# Binding the DUF6827 protein: a greasy helical face edged with acids

The target is a DUF6827 domain-containing protein from the Sar group of eukaryotes. The site poses a mixed problem. Its helices offer a greasy surface of leucines, valines, Y71, Y76 and P79, but acidic residues line one side: E82, E119, D120, D123, E130. A binder has to bury oil against oil and also answer that negative charge. R7, near the target's start, adds one positive spot.

Target sequence: MASPATRGLVLGIARSVARPTLPAMGLRAQLPVLQGACRPYITVVQYDRSEVLAKLEEYHATVMSANWADYLHLVYNVPFWEAELEKLTGIVQPYLHEPSVGAKFSEVQEMMDVLYQCEDVRDHINELAELATRASGFMGTGFAAGEKLENMDDHAKLAAETYDKILAKHPNFKPKIEQTVGHGLAVLRQKHKFKFGSMHRYFF

The binder is a 70-residue minibinder.

Starting binder sequence: SKNARYARMLDQVLKSIESLTDEQLEMILALIAEHIEDLIENGDTEEDDELLAHFIDLYEEFEDEYISQQ

Structure prediction before any mutation:
């Protein structure tokens, strides 16, 4: 636990920052997401089975339509998607025993799990690409050997192995996984000359 | 944790901060403020304190760009 003095200082700064004396807009009041999520006066909303299934299908389509490699889009939408999934999890409960609803809800949960796994591998790949760029940079030609992380090829191999595992476990998400992660691996191999063993026939 | 994942995404967006529109910056600032409020109210670990400090740094970076565009 942080010391009381340290936490007190951080909290004082955060309250000053989190409640700026009006950057011109009262941020929470202007967010479409917050305004669109009106607080209901009725604490319980009952949906029938067909409505629940339609909501699951719409949620799946919305998340699948997004570019999972676009950080600006994700930073915007992932928190909203997580809040909506929490709501969906609540309303789906009376119908989970039905095969169609249960299967679709499981697919939605798998989709979000795949999204998170892709984010982790993508971030790892991007970090490797940045380190490789810095090592080969203008000042790095004389100094780069000393600044290159040991085992960078091992890290690239781990990322590629993780990508292969995600693909094998989630074949229905193959195009999305390839779009989100596969291109970054190709860049590591082709531009930065990383070596990872099991990828020798990935292209035509 | 969710907050760590969001912070990493924002670190990536920060790399292209100059390409953001006023509307995008406003919504990012509001999002960061919500994470700060959550960490203040619910945070109780040393990791949470570190994330809080990081989100505060992010808020200042995006706020500075937003102000400079006005």
């Amino acid at each position: 636990m942080a010391s009381p003095a340290t936490r007190g200082l951080v909290l004082g700064i955060a309250r000053s920052v989190a409640r700026p004396t009006l950057p011109a807009m009262g941020l929470r009041a202007q967010l479409p997401v917050l305004q669109g999520a009106c607080r209901p006066y009725i604490t319980v909303v009952q949906y029938d089975r067909s409505e629940v299934l339609a909501k699951l299908e719409e949620y799946h389509a919305t998340v699948m339509s997004a570019n999972w490699a676009d950080y600006l889009h994700l930073v915007y939408n992932v928190p909203f998607w997580e809040a909506e999934l929490e709501k969906l999890t609540g309303i789906v409960q009376p119908y989970l025993h039905e095969p169609s609803v249960g299967a679709k809800f499981s697919e939605v949960q798998e989709m979000m799990d795949v999204l998170y796994q892709c984010e982790d591998v993508r971030d790892h790949i991007n970090e490797l690409a940045e380190l490789a760029t810095r090592a080969s940079g203008f000042m790095g030609t004389g100094f780069a050997a000393g600044e290159k992380l040991e085992n960078m090829d091992d890290h690239a191999k781990l990322a590629a192995e993780t990508y292969d595992k995600i693909l094998a476990k989630h074949p229905n998400f193959k195009p999305k996984i390839e779009q989100t992660v596969g291109h970054g691996l190709a860049v590591l191999r082709q531009k930065h000359k990383f070596k990872f063993g099991s990828m020798h026939r990935y292209f035509f | 944790s969710k907050n760590a994942r969001y912070a990493r995404m924002l670190d990536q967006v920060l790399k292209s901060i100059e390409s953001l529109t006023d509307e995008q910056l406003e919504m990012i600032l509001a999002l960061i403020a919500e994470h700060i409020e959550d960490l203040i109210e619910n945070g109780d670990t040393e990791e949470d304190d570190e994330l809080l400090a990081h989100f505060i740094d992010l808020y200042e970076e995006f706020e500075d760009e937003y102000i400079s565009q006005q």

In the starting design, helix 1 of the binder does most of the work. Its K2, R5, R8 and K15 face the target's acids, while M9, L10 and V13 cover V75 and its neighbors. From the loop and helix 2, L20, M27, L31 and I36 add greasy contacts. Every structure here, and every statement about how strongly a design binds, is a computed prediction and not a laboratory measurement.

## E26Q

This mutation replaces a negative glutamate on the binder's helix 2 with neutral glutamine of nearly the same size. The calculation sees no real difference, so the starting design remains the current lead. E26 has no steady contact with the target, and neither does Q26. The binder's pose shifts a little, but a side chain that touches nothing probably has little to offer in either form.

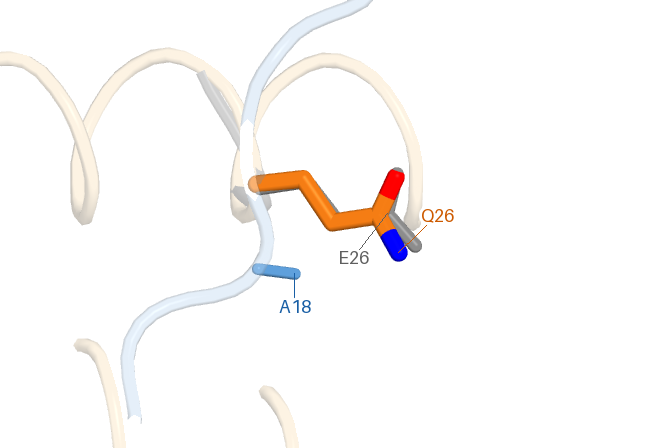
E26Q, with the old side chain in gray, the new one in orange and target residue A18 in blue; the old binder is laid onto the new pose. Throughout, dashed lines are the polar contacts of just the one model drawn; only those that persist from model to model count as bonds in the text.

## D49Y

On helix 3 of the binder, a small, charged aspartate becomes a large aromatic tyrosine. The design is expected to be a weaker binder, and the current lead stands. D49 makes no steady contact in the lead, and the model finds no reliable placement for Y49. The contacts therefore don't explain the drop; the bulk of the new ring may simply be hard to accommodate.

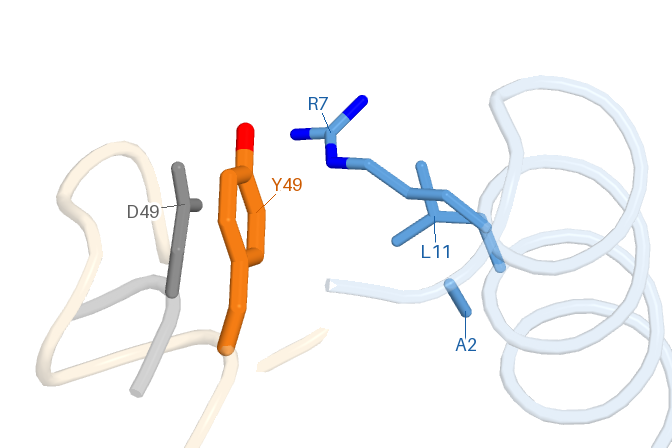
D49Y, drawn with target residues A2, R7 and L11.

## Q12E

Q12 lies on helix 1 of the binder, and the mutation gives it a negative charge at almost unchanged size. It is disfavored by the calculation and is not carried forward. Q12 rests against the target's Y71, whereas E12 has no dependable position in the model. One likely reason is charge, since this helix faces a target surface rich in acids.

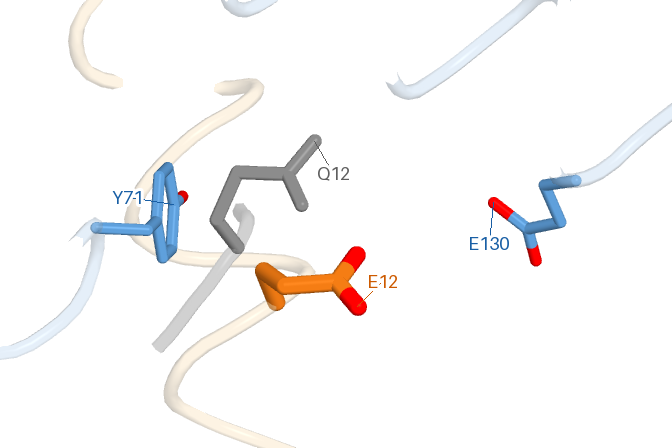
Q12E, drawn with target residues Y71 and E130.

## R5K

Also on helix 1, R5 becomes lysine, which keeps the positive charge on a different end group. The modelled interaction gets much weaker, and the lead keeps its arginine. R5 forms salt bridges with the target's E82 and E119 and lies against Y116. K5 can't be placed with any certainty. Charge alone is evidently not enough here; arginine's larger, flat end group is probably better suited to serving two acids and an aromatic ring together.

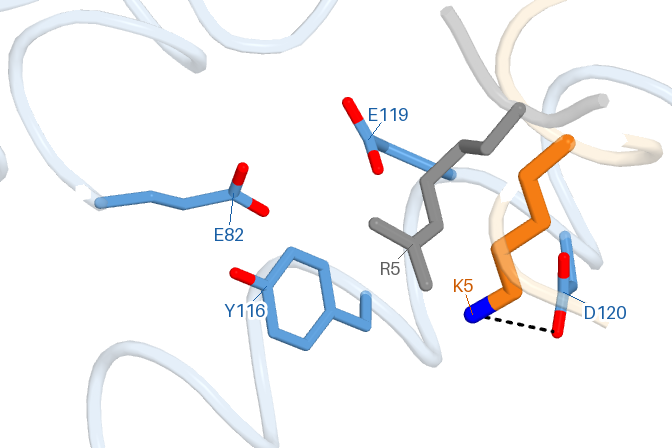
R5K, drawn with target residues E82, Y116, E119 and D120.

## E23D

This helix 2 mutation shortens an acidic side chain and keeps its charge. The predicted binding stays about level, so the current lead is unchanged. Neither E23 nor D23 holds a steady contact with the target. The pose moves slightly, and the binder's I56 now meets the target's V10, but that extra contact brings no visible predicted benefit.

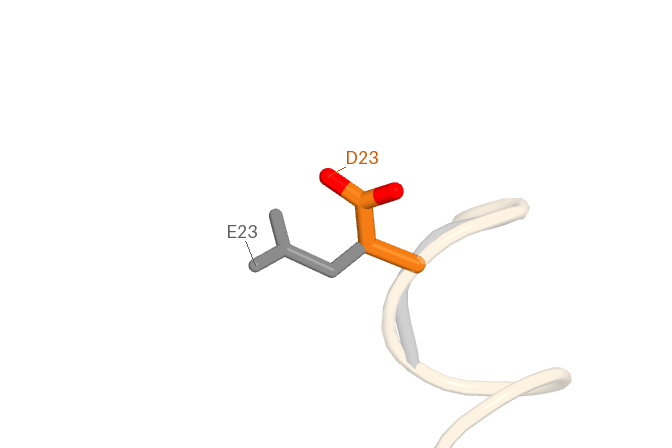
E23D, with the old binder laid onto the new pose; no target residue is close enough to be drawn.

## L29M

Here one greasy helix 2 side chain replaces another, the more flexible methionine for leucine. The two designs come out as equals in the calculation, and the lead stays as it was. Position 29 has no steady target contact before or after, though the pose shifts. With so similar a side chain and no partner to lose, a neutral result is unsurprising.

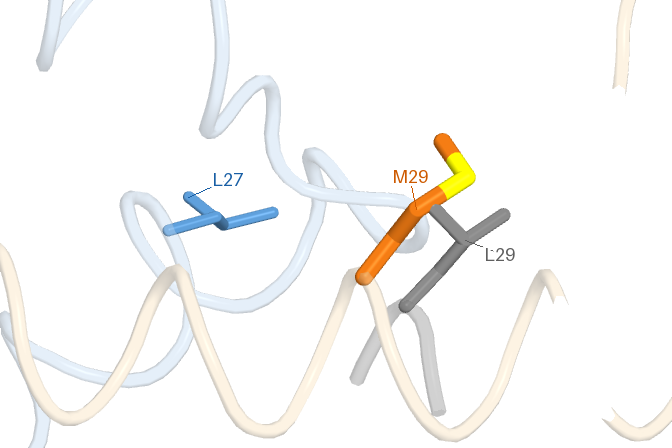
L29M, drawn with target residue L27.

## H35Y

H35, on helix 2 of the binder, becomes tyrosine, a larger aromatic residue. This design is strongly favored by the calculation and becomes the current lead. The contacts don't account for so large a gain. H35 has no steady partner, and Y35 only grazes the target's P79. Elsewhere, as the pose shifts, R5 exchanges its salt bridge with E119 for looser contact, and R8 loses its salt bridge with D123. Tyrosine's greater greasy surface may help, but that is a guess.

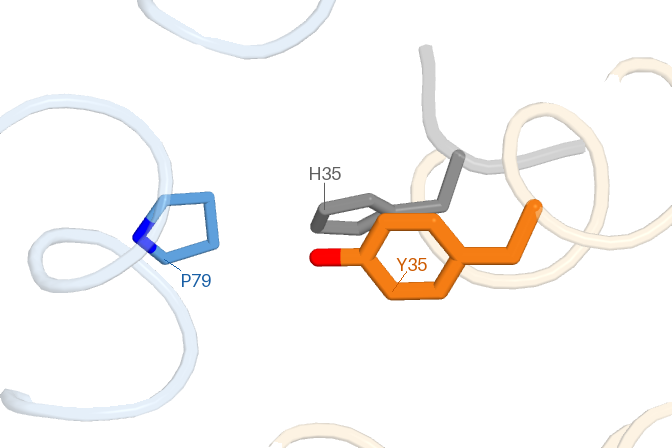
H35Y, drawn with target residue P79.

## M27K

With Y35 in place, this mutation turns a greasy methionine on helix 2 into a charged lysine. The design is expected to be a much weaker binder and is dropped. M27 sits against the target's Y76, but K27 has no trustworthy position. A lysine probably pays a price for bringing its charge into a greasy contact, and no acidic partner is seen to repay it.

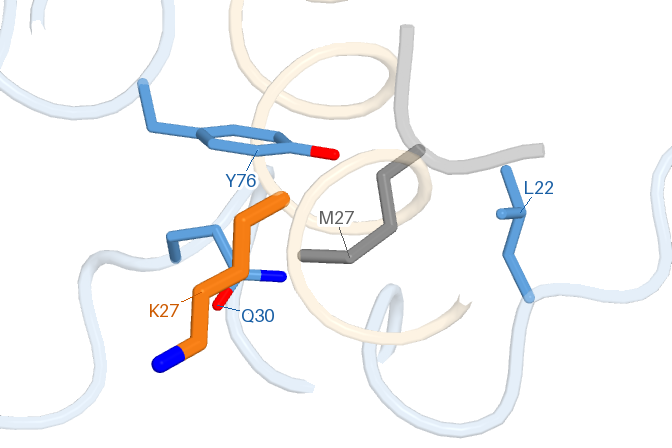
M27K, drawn with target residues L22, Q30 and Y76; the variant is laid onto the earlier design's pose.

## Q12E, with Y35 in place

The same helix 1 mutation is now made in the current lead, which carries Y35. Once more it is disfavored by the calculation, and Q12 stays. In this lead, Q12 touches the target's Y71 and D123. E12 keeps Y71 but comes close to E130, another negative charge, and that repulsion is the likely problem. R8 regains its salt bridge with D123, while R5 loses its contact with E119; on balance the prediction still falls.

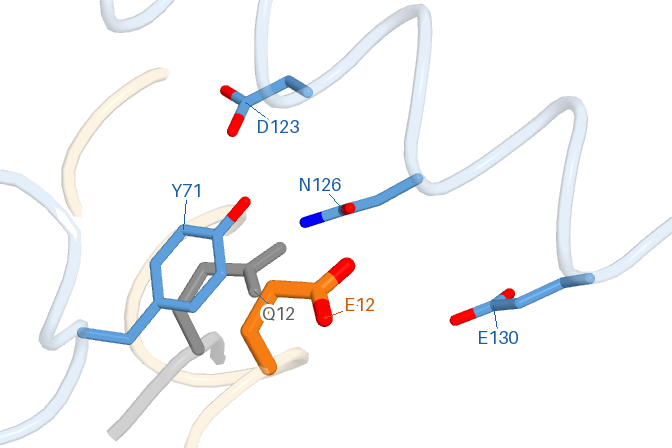
Q12E in the Y35 design, drawn with target residues Y71, D123, N126 and E130.

## Q24E

Q24, near the start of helix 2, is changed to its negatively charged counterpart. The modelled interaction gets weaker, so glutamine remains in the lead. Q24 rests on the target's L72, and its backbone hydrogen-bonds to Y76. E24 keeps L72 but not the hydrogen bond. As the pose shifts, R8 also loses its salt bridge with D120 and R5 its contact with E119, while I36 gains V10. The lost polar contacts fit the weaker prediction.

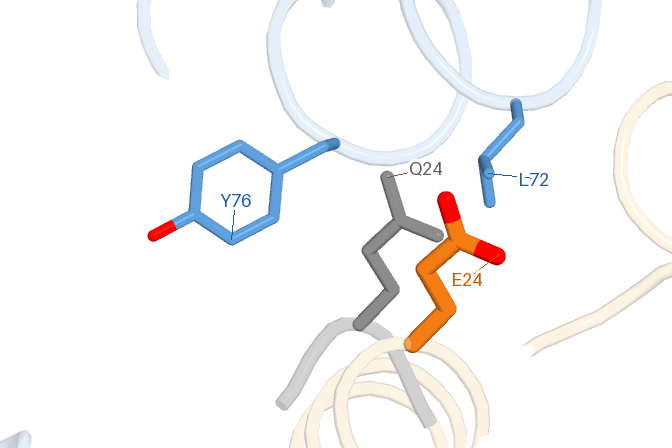
Q24E, drawn with target residues L72 and Y76.

## M9R

In the middle of helix 1, greasy methionine gives way to long, positively charged arginine. The design is favored by the calculation and becomes the current lead, now carrying R9 and Y35. M9 lies over the target's L74, V75 and V78 and touches E119. R9 keeps the three greasy neighbors and forms a salt bridge with E119. The added charge pairing is the likely source of the gain, because arginine's long carbon chain can still cover oil.

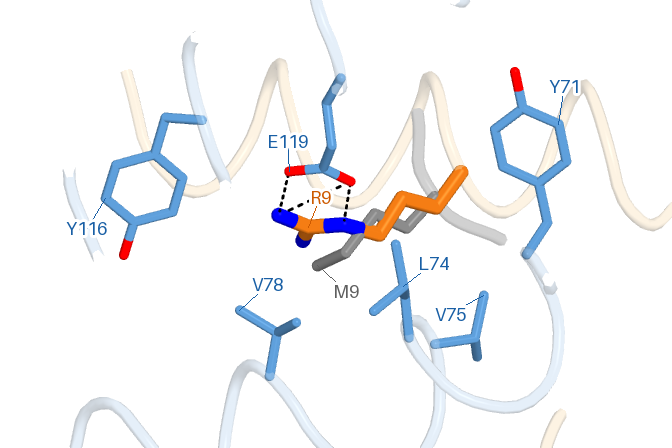
M9R, drawn with target residues Y71, L74, V75, V78, Y116 and E119.

## K2R

At the start of helix 1, lysine becomes arginine, again with no change of charge. The prediction falls sharply, and K2 is kept. K2 lies against the target's E82, while R2 hardly reaches it. The pose also shifts: R9 loses L74, and the binder's L31 gains P79. The larger end group may fit poorly here, though these modest changes don't fully explain so large a drop.

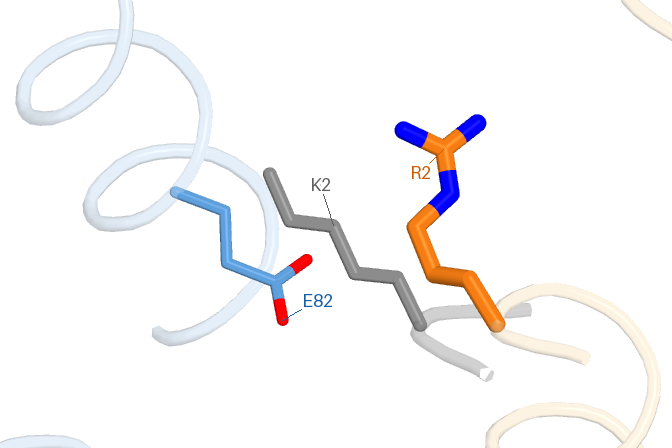
K2R, drawn with target residue E82.

## L20N

L20 sits in the loop between helices 1 and 2 of the binder, and the mutation replaces it with polar asparagine. The design is expected to be a far weaker binder, so the lead keeps leucine. L20 covers the target's L72, a simple meeting of two greasy side chains. N20 has no reliable placement, and a polar group would in any case be a poor match for L72.

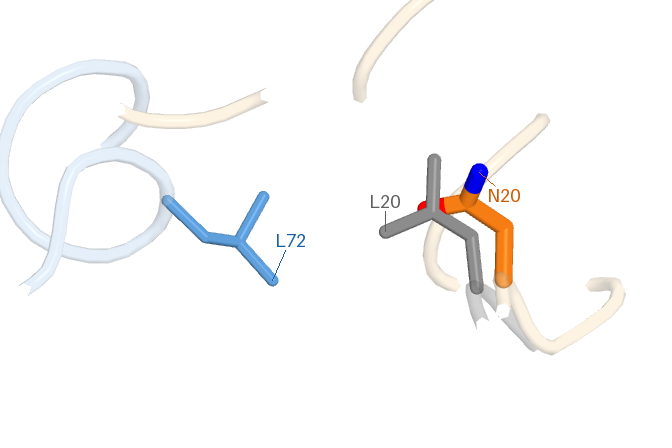
L20N, drawn with target residue L72; the variant is laid onto the earlier design's pose.

## Q24F

Position 24 now receives a bulky, greasy phenylalanine. The calculation disfavors it heavily, and Q24 stays in the lead. Q24 touches the target's L72 and hydrogen-bonds to Y76 through its backbone, whereas the model can't settle on a position for F24. Greasy neighbors might seem to invite an aromatic ring, but this one is probably too large for the space.

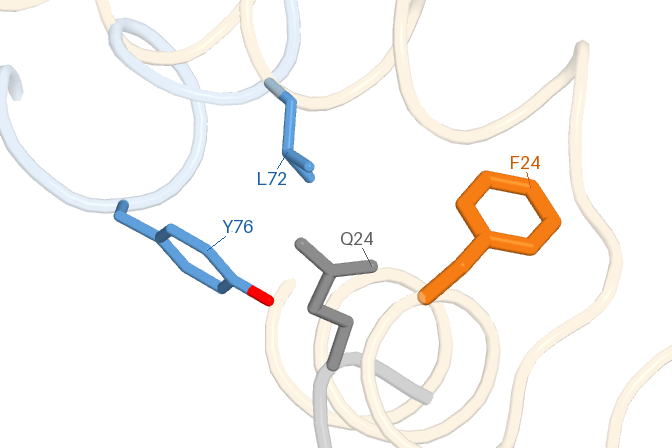
Q24F, drawn with target residues L72 and Y76; the variant is laid onto the earlier design's pose.

## Q24E, with R9 in place

Glutamate is placed at position 24 again, this time in the lead that carries R9. Now the mutation is favored by the calculation, and the design becomes the current lead. E24 gives up L72 and the backbone hydrogen bond and rests on the target's Y76 instead. The pose shifts, R5 regains contact with E119, and the side chain of Y6 trades its hydrogen bond with E82 for one to the backbone of V75, which it also covers. These new contacts may help, but they don't clearly show why the same mutation has the opposite effect without R9.

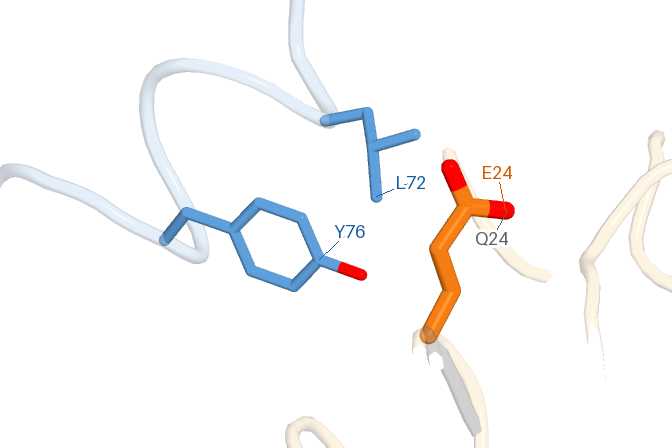
Q24E in the R9 design, drawn with target residues L72 and Y76; the old binder is laid onto the new pose.

## Y6N

Y6, on helix 1, is cut down to the small, polar asparagine. The modelled interaction gets weaker, and tyrosine stays. Y6 covers the target's V75 and P79 and hydrogen-bonds to the backbone of V75. N6 only brushes P79. R5 and R9 also lose contacts, with E119 and Y71, while E24 and I28 gain L72. Asparagine is probably too small and too polar to replace a ring that does both jobs.

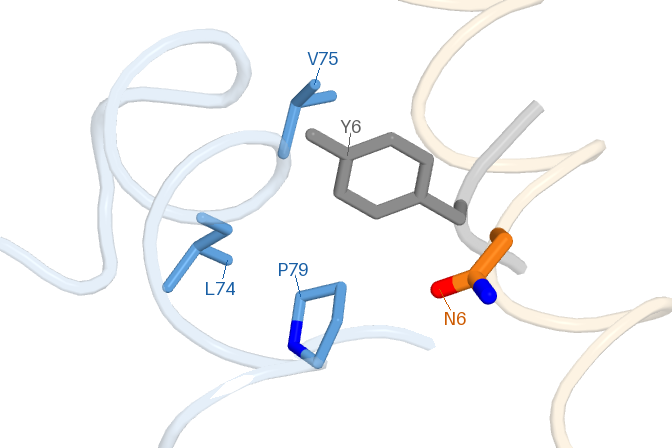
Y6N, drawn with target residues L74, V75 and P79.

## D49E

On helix 3, aspartate becomes glutamate, with the same charge on a longer side chain. The design is expected to be a weaker binder, and the lead keeps D49. In this lead, D49 has a salt bridge with the target's R7 and a hydrogen bond to the backbone of A2. E49 holds neither, although the binder's A33 gains A14. Since the charge is unchanged, the extra length is the likely fault.

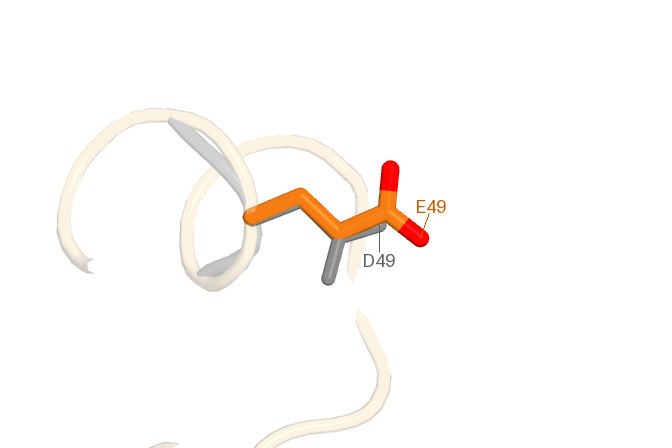
D49E, with the old binder laid onto the new pose; no target residue is close enough to be drawn.

## The best design

The best design carries H35Y, M9R and Q24E, and it is predicted to bind far more strongly than the starting design.

Best binder sequence: SKNARYARRLDQVLKSIESLTDEELEMILALIAEYIEDLIENGDTEEDDELLAHFIDLYEEFEDEYISQQ

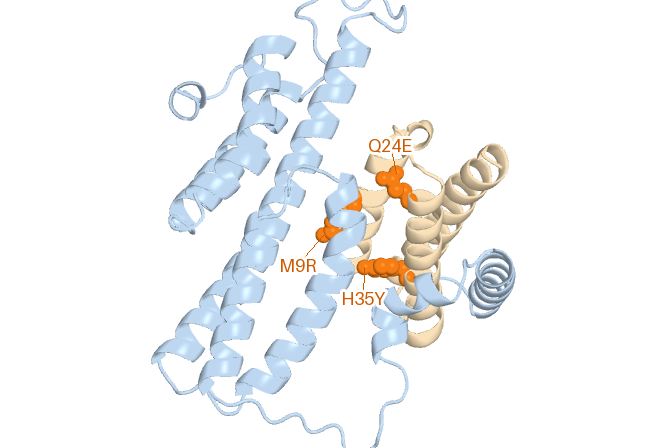
The whole complex, with the target in pale blue, the binder in pale orange and the side chains that differ from the start as orange spheres.

## What this target wants from a binder

The predictions favor a helix 1 that is positive toward the target's acids and greasy toward its valines and leucines. Position 5 calls for arginine, and lysine is a poor substitute; position 2 is the reverse. Position 9 does best with arginine, which spans both surfaces by covering L74 and V78 while pairing with E119. Position 6 needs tyrosine's size and its polar group. Position 12 should stay neutral, since glutamate is disfavored there in both designs that try it.

Around L72 and Y76, the predictions favor leucine at position 20 and methionine at position 27, and they penalize the polar or charged replacements tried. Position 24 depends on its surroundings: glutamate is disfavored with M9 and favored with R9, and phenylalanine is strongly disfavored. Tyrosine at position 35 brings a large predicted gain that its faint contact with P79 doesn't explain. At position 49, aspartate suits R7 and A2 better than glutamate or tyrosine.

What to avoid, then, is negative charge near E130, polar or charged groups against the greasy patch, and the assumption that residues of equal charge are interchangeable. Mutations at positions 23, 26 and 29, which lack steady target contacts, make little predicted difference.